Student: What is the starting design, and how does it sit on its target?

The target is an aegerolysin family protein from Enterobacterales: MSYKQWVDISIKPINFDMTIKNVTLHWGKFHAQSNKDIEIPLSRLEGKIIHANTIYDICSCGRDGASTGTQGSISLFDGKKWIAEYIWNNPWWPSASESLLVCDVSLDYFYRSQLYGIGEYERPIGSVIIDVIKHQDQKT

The binder is a nanobody, numbered sequentially along its chain: QVQLQESGGGLVQAGGSLRLSCVASGRISDLYAMVWFRQAPGKERKFVAAIGRTIIKYAESVKGRFTISRDNAKNTVHLQMNSLKPEDTAVYYCHSGVSRYEEDYWGKGTQVTVSS

Tutor: It lies across several target strands and adjoining loops. In CDR2, Arg53, Thr54 and Ile55 hydrogen-bond to target Glu98, while Lys57 forms a salt bridge with target Glu85. In CDR1, Tyr32 and Ala33 rest against target Tyr116. The framework contributes too: Phe47 covers target Trp82 and Val102, Lys46 pairs with target Asp104, and Phe37, Arg45 and Trp106 gather around target Val105. All structures and binding effects here are model predictions, not experimental findings.

Student: The first round changes the binder by R53I. What happens?

Tutor: Predicted affinity is higher, and this becomes the current lead. Ile53 keeps the backbone hydrogen bond that Arg53 makes to target Glu98 and adds packing against target Ile118. The arginine forms no salt bridge here, so a nonpolar side chain probably makes better use of the spot.

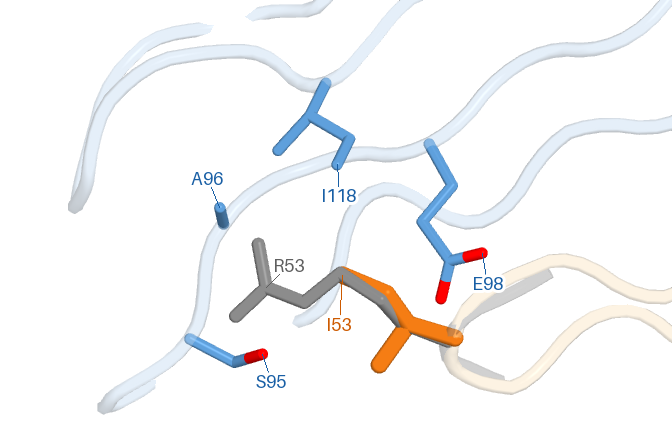
R53I near target Glu98 and Ile118, with the old side chain gray, the new one orange and target residues blue. These views use one predicted model apiece and draw its polar contacts as dashes; the description keeps to bonds found in a majority of the models.

Student: What about A33Y with T54S?

Tutor: The pair scores far below the current lead and is dropped. Ser54 still bonds to target Glu98 but lacks threonine's packing there and its hydrogen bond to target Asn89. Tyr33 meets target Leu100 instead of Tyr116, and binder Tyr32 also loses that target ring. Either change could be responsible.

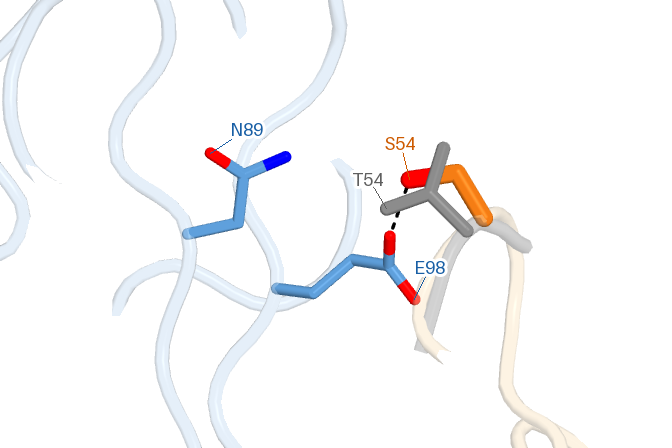
T54S beside target Asn89 and Glu98.

Student: And I53E together with T54K?

Tutor: The modelled interface deteriorates sharply, with no reliable placement of the binder. Both original residues bond to and lie against target Glu98. Glu53 might be repelled by that acid, and Lys54 may be too long to replace threonine's short-range bonds, but these are inferences.

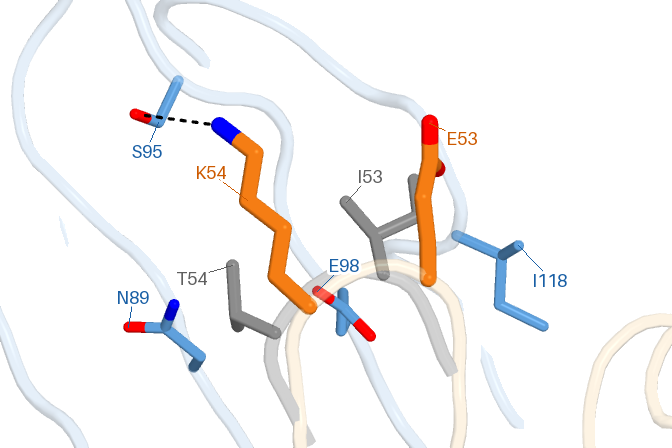
T54K and I53E with target Asn89, Glu98 and Ile118.

Student: What does V35F do?

Tutor: Predicted affinity is about the same, so the current lead stays. Val35 has no consistent target contact, whereas Phe35 reaches target Leu100. Meanwhile binder Phe47 loses its packing on target Trp82, which may cancel the gain.

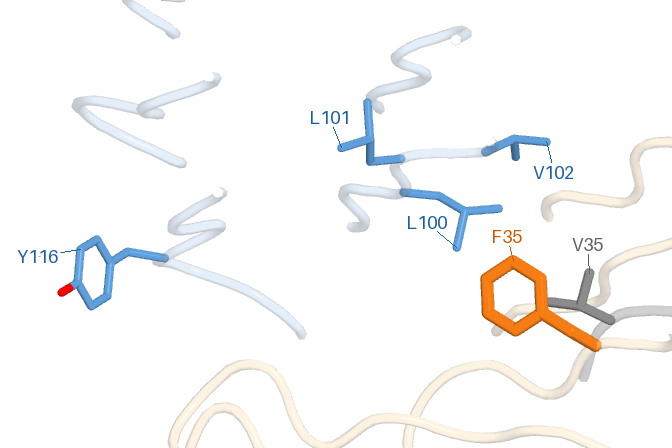
V35F near target Leu100 and Val102.

Student: How do Y32L, G52N and I53N fare?

Tutor: They score far below the current lead, and the binding position becomes uncertain. In the lead, Tyr32 spans target Glu98 and Tyr116 through Ile118, Gly52 grazes target Glu98, and Ile53 packs against target Ile118. Asparagine could crowd the space at 52 or be too polar at 53, though no single change can be blamed.

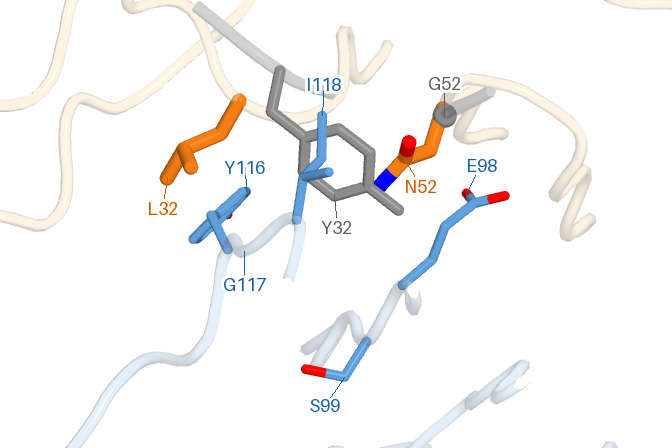
Y32L and G52N, laid onto the earlier design's pose, near target Glu98, Tyr116 and Ile118.

Student: Next comes K57Q with G97Y.

Tutor: The modelled interaction gets stronger, and both changes join the current lead. Gln57 trades lysine's salt bridge for hydrogen bonds to target Ser73 and Glu85, still packing on target Ile87. In CDR3, where Gly97 has no lasting contact, Tyr97 covers target Leu100 and Leu115.

Binder Val35 and Phe37 also reach target Val102, although binder Glu44 loses target Ser106 and binder Arg45 loses its backbone bond to target Val105. More buried nonpolar surface is a plausible explanation, but the credit belongs to the pair.

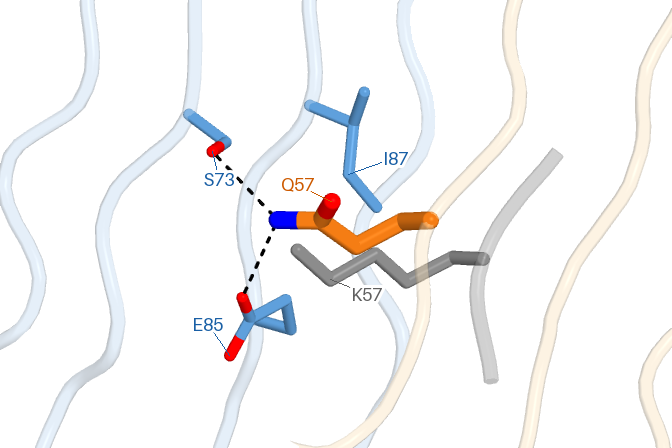
K57Q with target Ser73, Glu85 and Ile87.

Student: What follows from G52Y, I53H and I55Y?

Tutor: Predicted affinity is much lower, and no dependable pose emerges. The original residues all sit by target Glu98, with Ile55 also against target Ile87 and Leu100. Three rings may be more than this close-fitting stretch can hold.

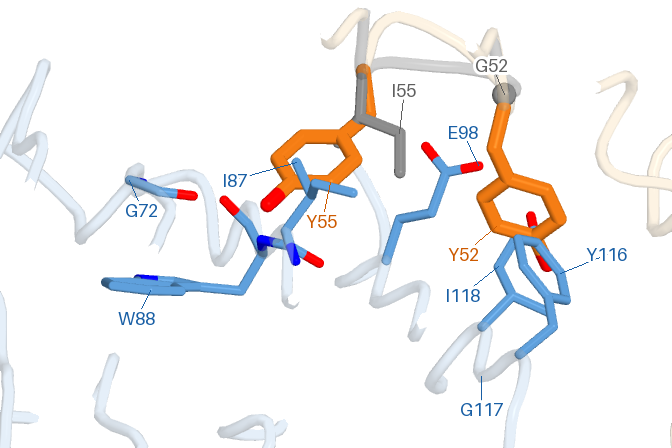
I55Y and G52Y, laid onto the earlier design's pose, near target Ile87, Glu98 and Tyr116.

Student: And the combination of Y32K, I53E and I55T?

Tutor: The modelled interaction gets much weaker, and the binder shifts position. Lys32 gives up target Tyr116 and only brushes target Glu98. Glu53 has no stable contact, and Thr55 just grazes target Ile87. The backbone bonds from 53 and 55 to target Glu98 are gone, suggesting that CDR2 has lost its anchor.

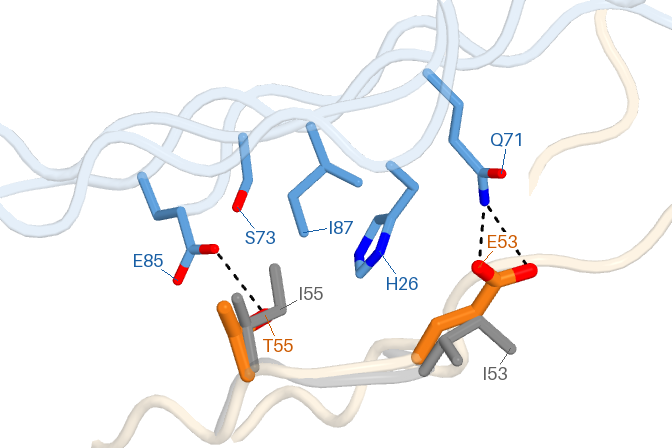
I55T and I53E, with the old binder laid onto the new pose, near target Ser73, Glu85 and Ile87.

Student: What about A33Y, T54P and Y97L?

Tutor: This variant scores far below the current lead and cannot be placed with confidence. Ala33 sits against target Leu100 and Tyr116, where tyrosine may be too large. Proline has neither the hydroxyl nor the backbone NH of Thr54, which bonds to target Asn89 and Glu98. The effect of replacing Tyr97, on target Leu100 and Leu115, cannot be separated out.

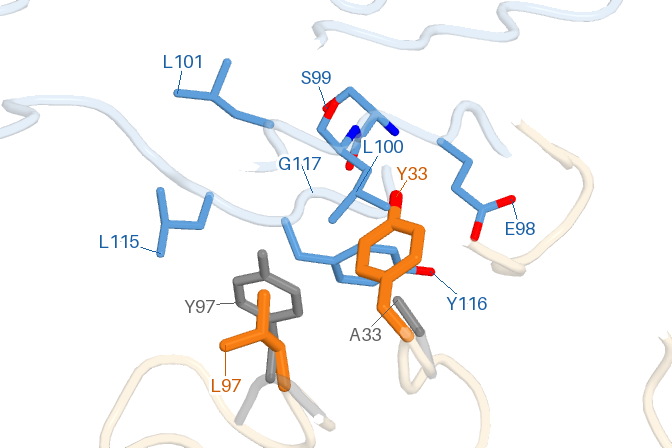
A33Y and Y97L, laid onto the earlier design's pose, near target Leu100, Leu115 and Tyr116.

Student: How does I55V do alone?

Tutor: It scores about level with the current lead and is not kept. Val55 retains the packing on target Ile87 and Glu98 and the backbone bond to the latter. It no longer reaches target Leu100, apparently at little cost.

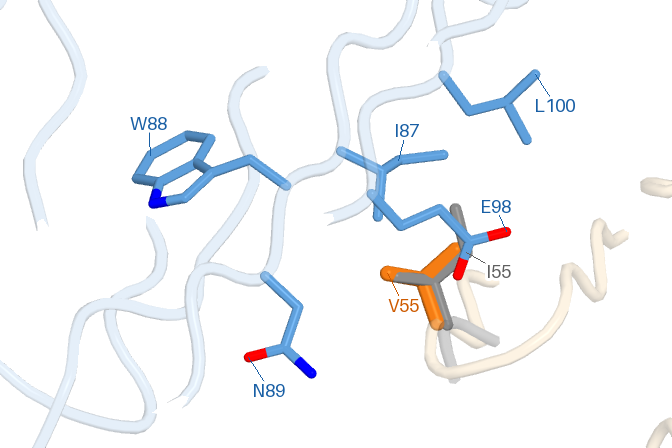
I55V among target Ile87, Glu98 and Leu100.

Student: Now Y32D, G52D and T54N?

Tutor: The modelled interface deteriorates greatly, leaving no trustworthy pose. Asp52 would put a negative charge where glycine lies close to target Glu98, and Asn54 may not reproduce threonine's bonds to target Asn89 and Glu98. Asp32 replaces a ring resting on target Tyr116, but this round cannot tell whether that matters.

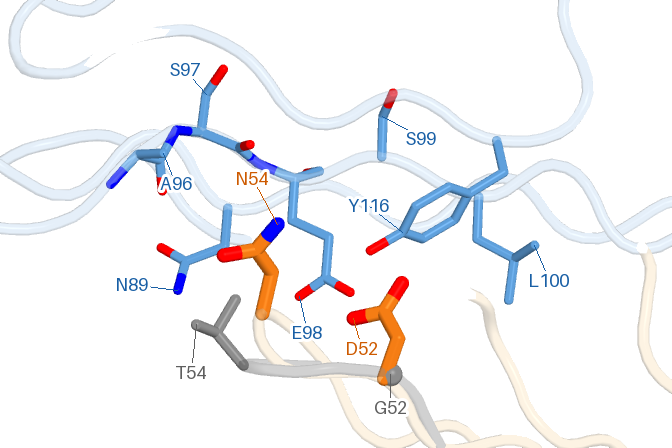
T54N and G52D, laid onto the earlier design's pose, near target Asn89 and Glu98.

Student: What do Y32F, I53M and Y97N give?

Tutor: Predicted affinity is essentially unchanged, so the current lead stands. Phe32 still meets target Tyr116, and Met53 preserves isoleucine's packing and backbone bond at target Glu98. Asn97 keeps target Leu115 while losing target Leu100, which suggests that 97 need not be aromatic.

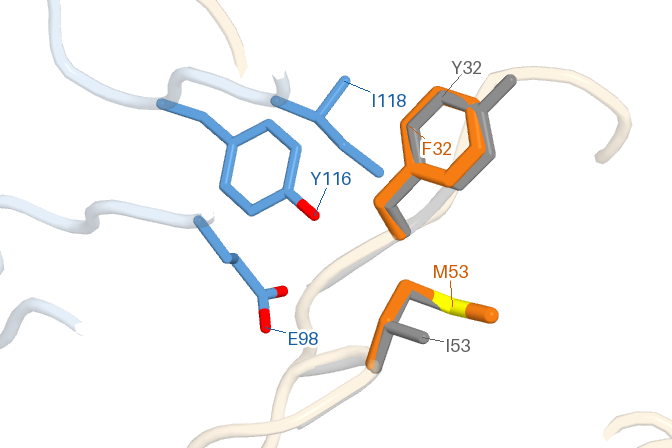
I53M and Y32F with target Glu98, Tyr116 and Ile118.

Student: And V35I, Q57V and Y97M?

Tutor: The modelled interface improves, and all three are carried forward. Val57 gives up glutamine's hydrogen bonds to target Ser73 and Glu85 and nestles against target Ile87 and Val102. Met97 lies on target Leu115 and Tyr116 rather than Leu100 and Leu115. Ile35 leaves target Val102 and only skims target Leu100.

Binder Glu44 regains its bond to target Ser106 and moves away from the like charge of target Asp104, though it loses a salt bridge to target Lys81. Nonpolar packing at 57 plausibly helps, but no change is isolated.

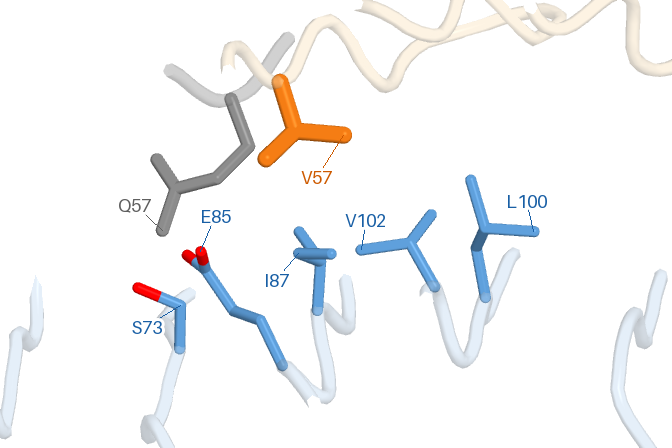
Q57V beside target Glu85, Ile87 and Val102.

Student: What happens with S99V?

Tutor: The modelled interaction is about as strong as before, and serine stays. Binder Ser99 and Val99 both lie against target Tyr116, so the more hydrophobic side chain finds no new partner.

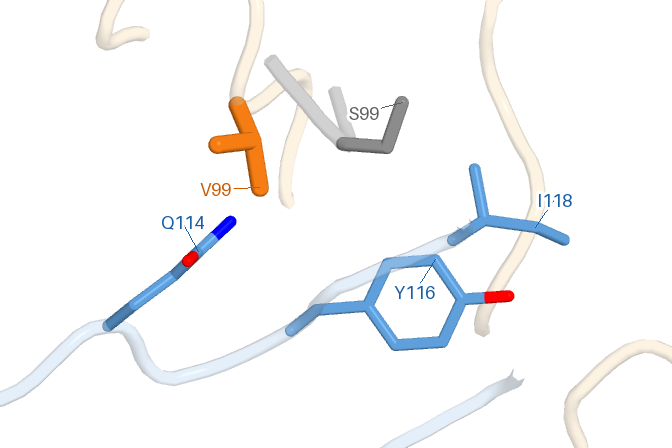
S99V near target Gln114, Tyr116 and Ile118.

Student: And Y32F by itself?

Tutor: It scores roughly even with the current lead, which is retained. Either ring packs on target Tyr116 and Ile118, so the hydroxyl seems dispensable. Nearby, binder Ile53 swaps its packing from target Glu98 to Ile118.

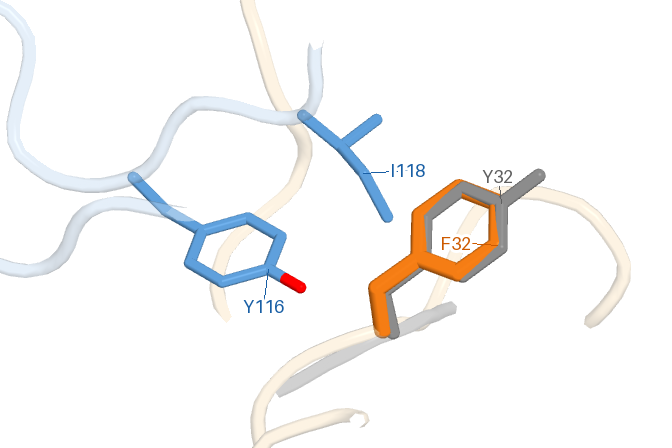
Y32F against target Tyr116 and Ile118.

Student: How about G52K, I55Y and S99D?

Tutor: Predicted affinity is far lower, with no convincing pose. Lys52 could in principle pair with target Glu98, but there may be no room where glycine sits. Tyr55 may overfill isoleucine's place between target Ile87 and Leu100, and Asp99 brings a charge next to target Tyr116. Their separate effects are unknown.

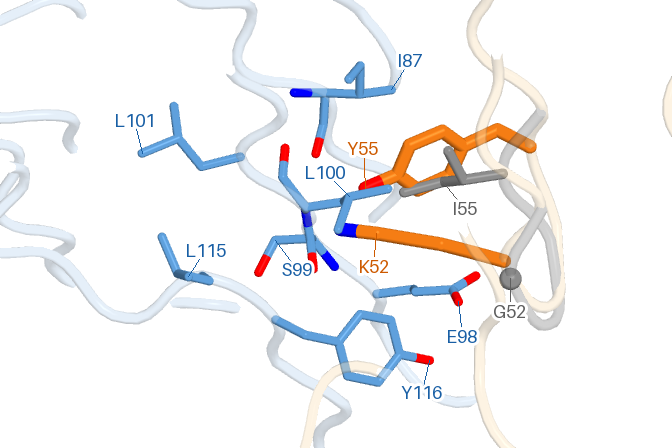
I55Y and G52K, laid onto the earlier design's pose, near target Ile87, Glu98 and Leu100.

Student: What does I55T do on its own?

Tutor: The modelled interaction gets weaker, so isoleucine stays. Thr55 keeps its packing on target Ile87 and Glu98 and even adds a hydrogen bond to Glu98, but loses target Ser99 and Leu100. Similarly sized valine also loses target Leu100, with little effect in an earlier lead, so the likelier problem is a hydroxyl in nonpolar surroundings.

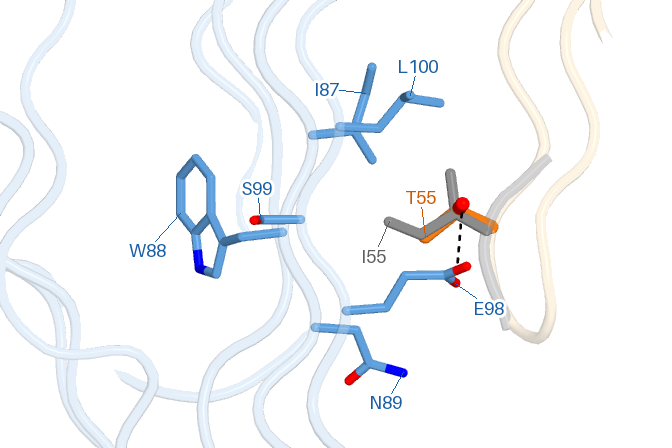
I55T among target Ile87, Glu98, Ser99 and Leu100.

Student: And Y32D alone?

Tutor: The modelled interface holds about steady, and the change is not adopted. Asp32 still touches target Tyr116 and Ile118, and its backbone gains a hydrogen bond to that tyrosine. A ring is apparently unnecessary here, which points toward G52D or T54N as the trouble in the earlier combination with Y32D.

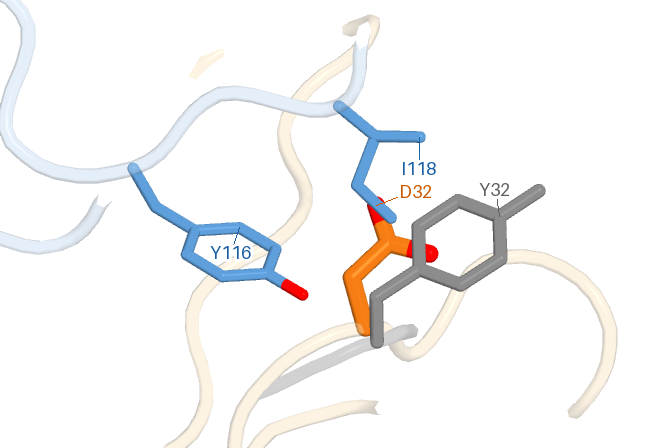
Y32D beside target Tyr116 and Ile118.

Student: Which design comes out best overall?

Tutor: The one carrying V35I, R53I, K57V and G97M relative to the start. Its predicted affinity is far higher, and its interface is modelled with confidence.

Its sequence is: QVQLQESGGGLVQAGGSLRLSCVASGRISDLYAMIWFRQAPGKERKFVAAIGITIIVYAESVKGRFTISRDNAKNTVHLQMNSLKPEDTAVYYCHSMVSRYEEDYWGKGTQVTVSS

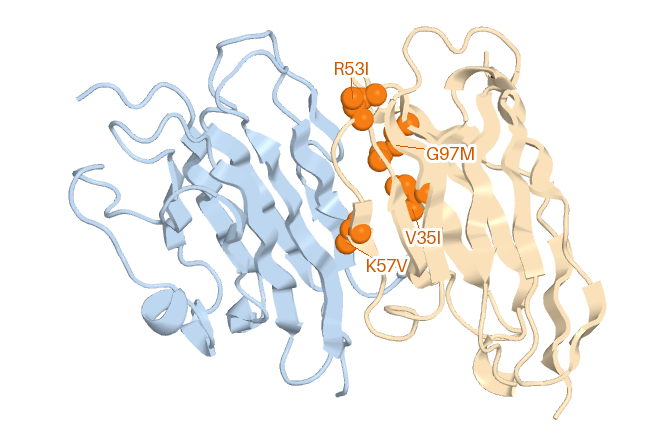
The whole final complex, with the target pale blue, the binder pale orange and side chains that differ from the start as orange spheres.

Student: So what does this target want from a binder?

Tutor: The predictions favor a compact CDR2 that hydrogen-bonds to target Glu98, with nonpolar side chains around it. That means isoleucine, or perhaps methionine, at binder position 53, threonine at 54 to reach target Asn89, and isoleucine or valine at 55 against target Ile87. Val57 on target Ile87 and Val102, and Met97 on target Leu115 and Tyr116, are favored as part of a combination. The framework completes the interface, with Phe47 on target Trp82 and Val102, Lys46 paired with target Asp104, and Phe37, Arg45 and Trp106 around target Val105, though these positions are never varied.

Binder positions 32, 35 and 99 tolerate some substitutions, with no predicted gain from any alone. The predictions argue against threonine at 55. With less certainty, since the evidence comes from combined changes, they also argue against replacing Gly52 or Thr54, putting an acid at 53, or fitting tyrosine at 33 or 55.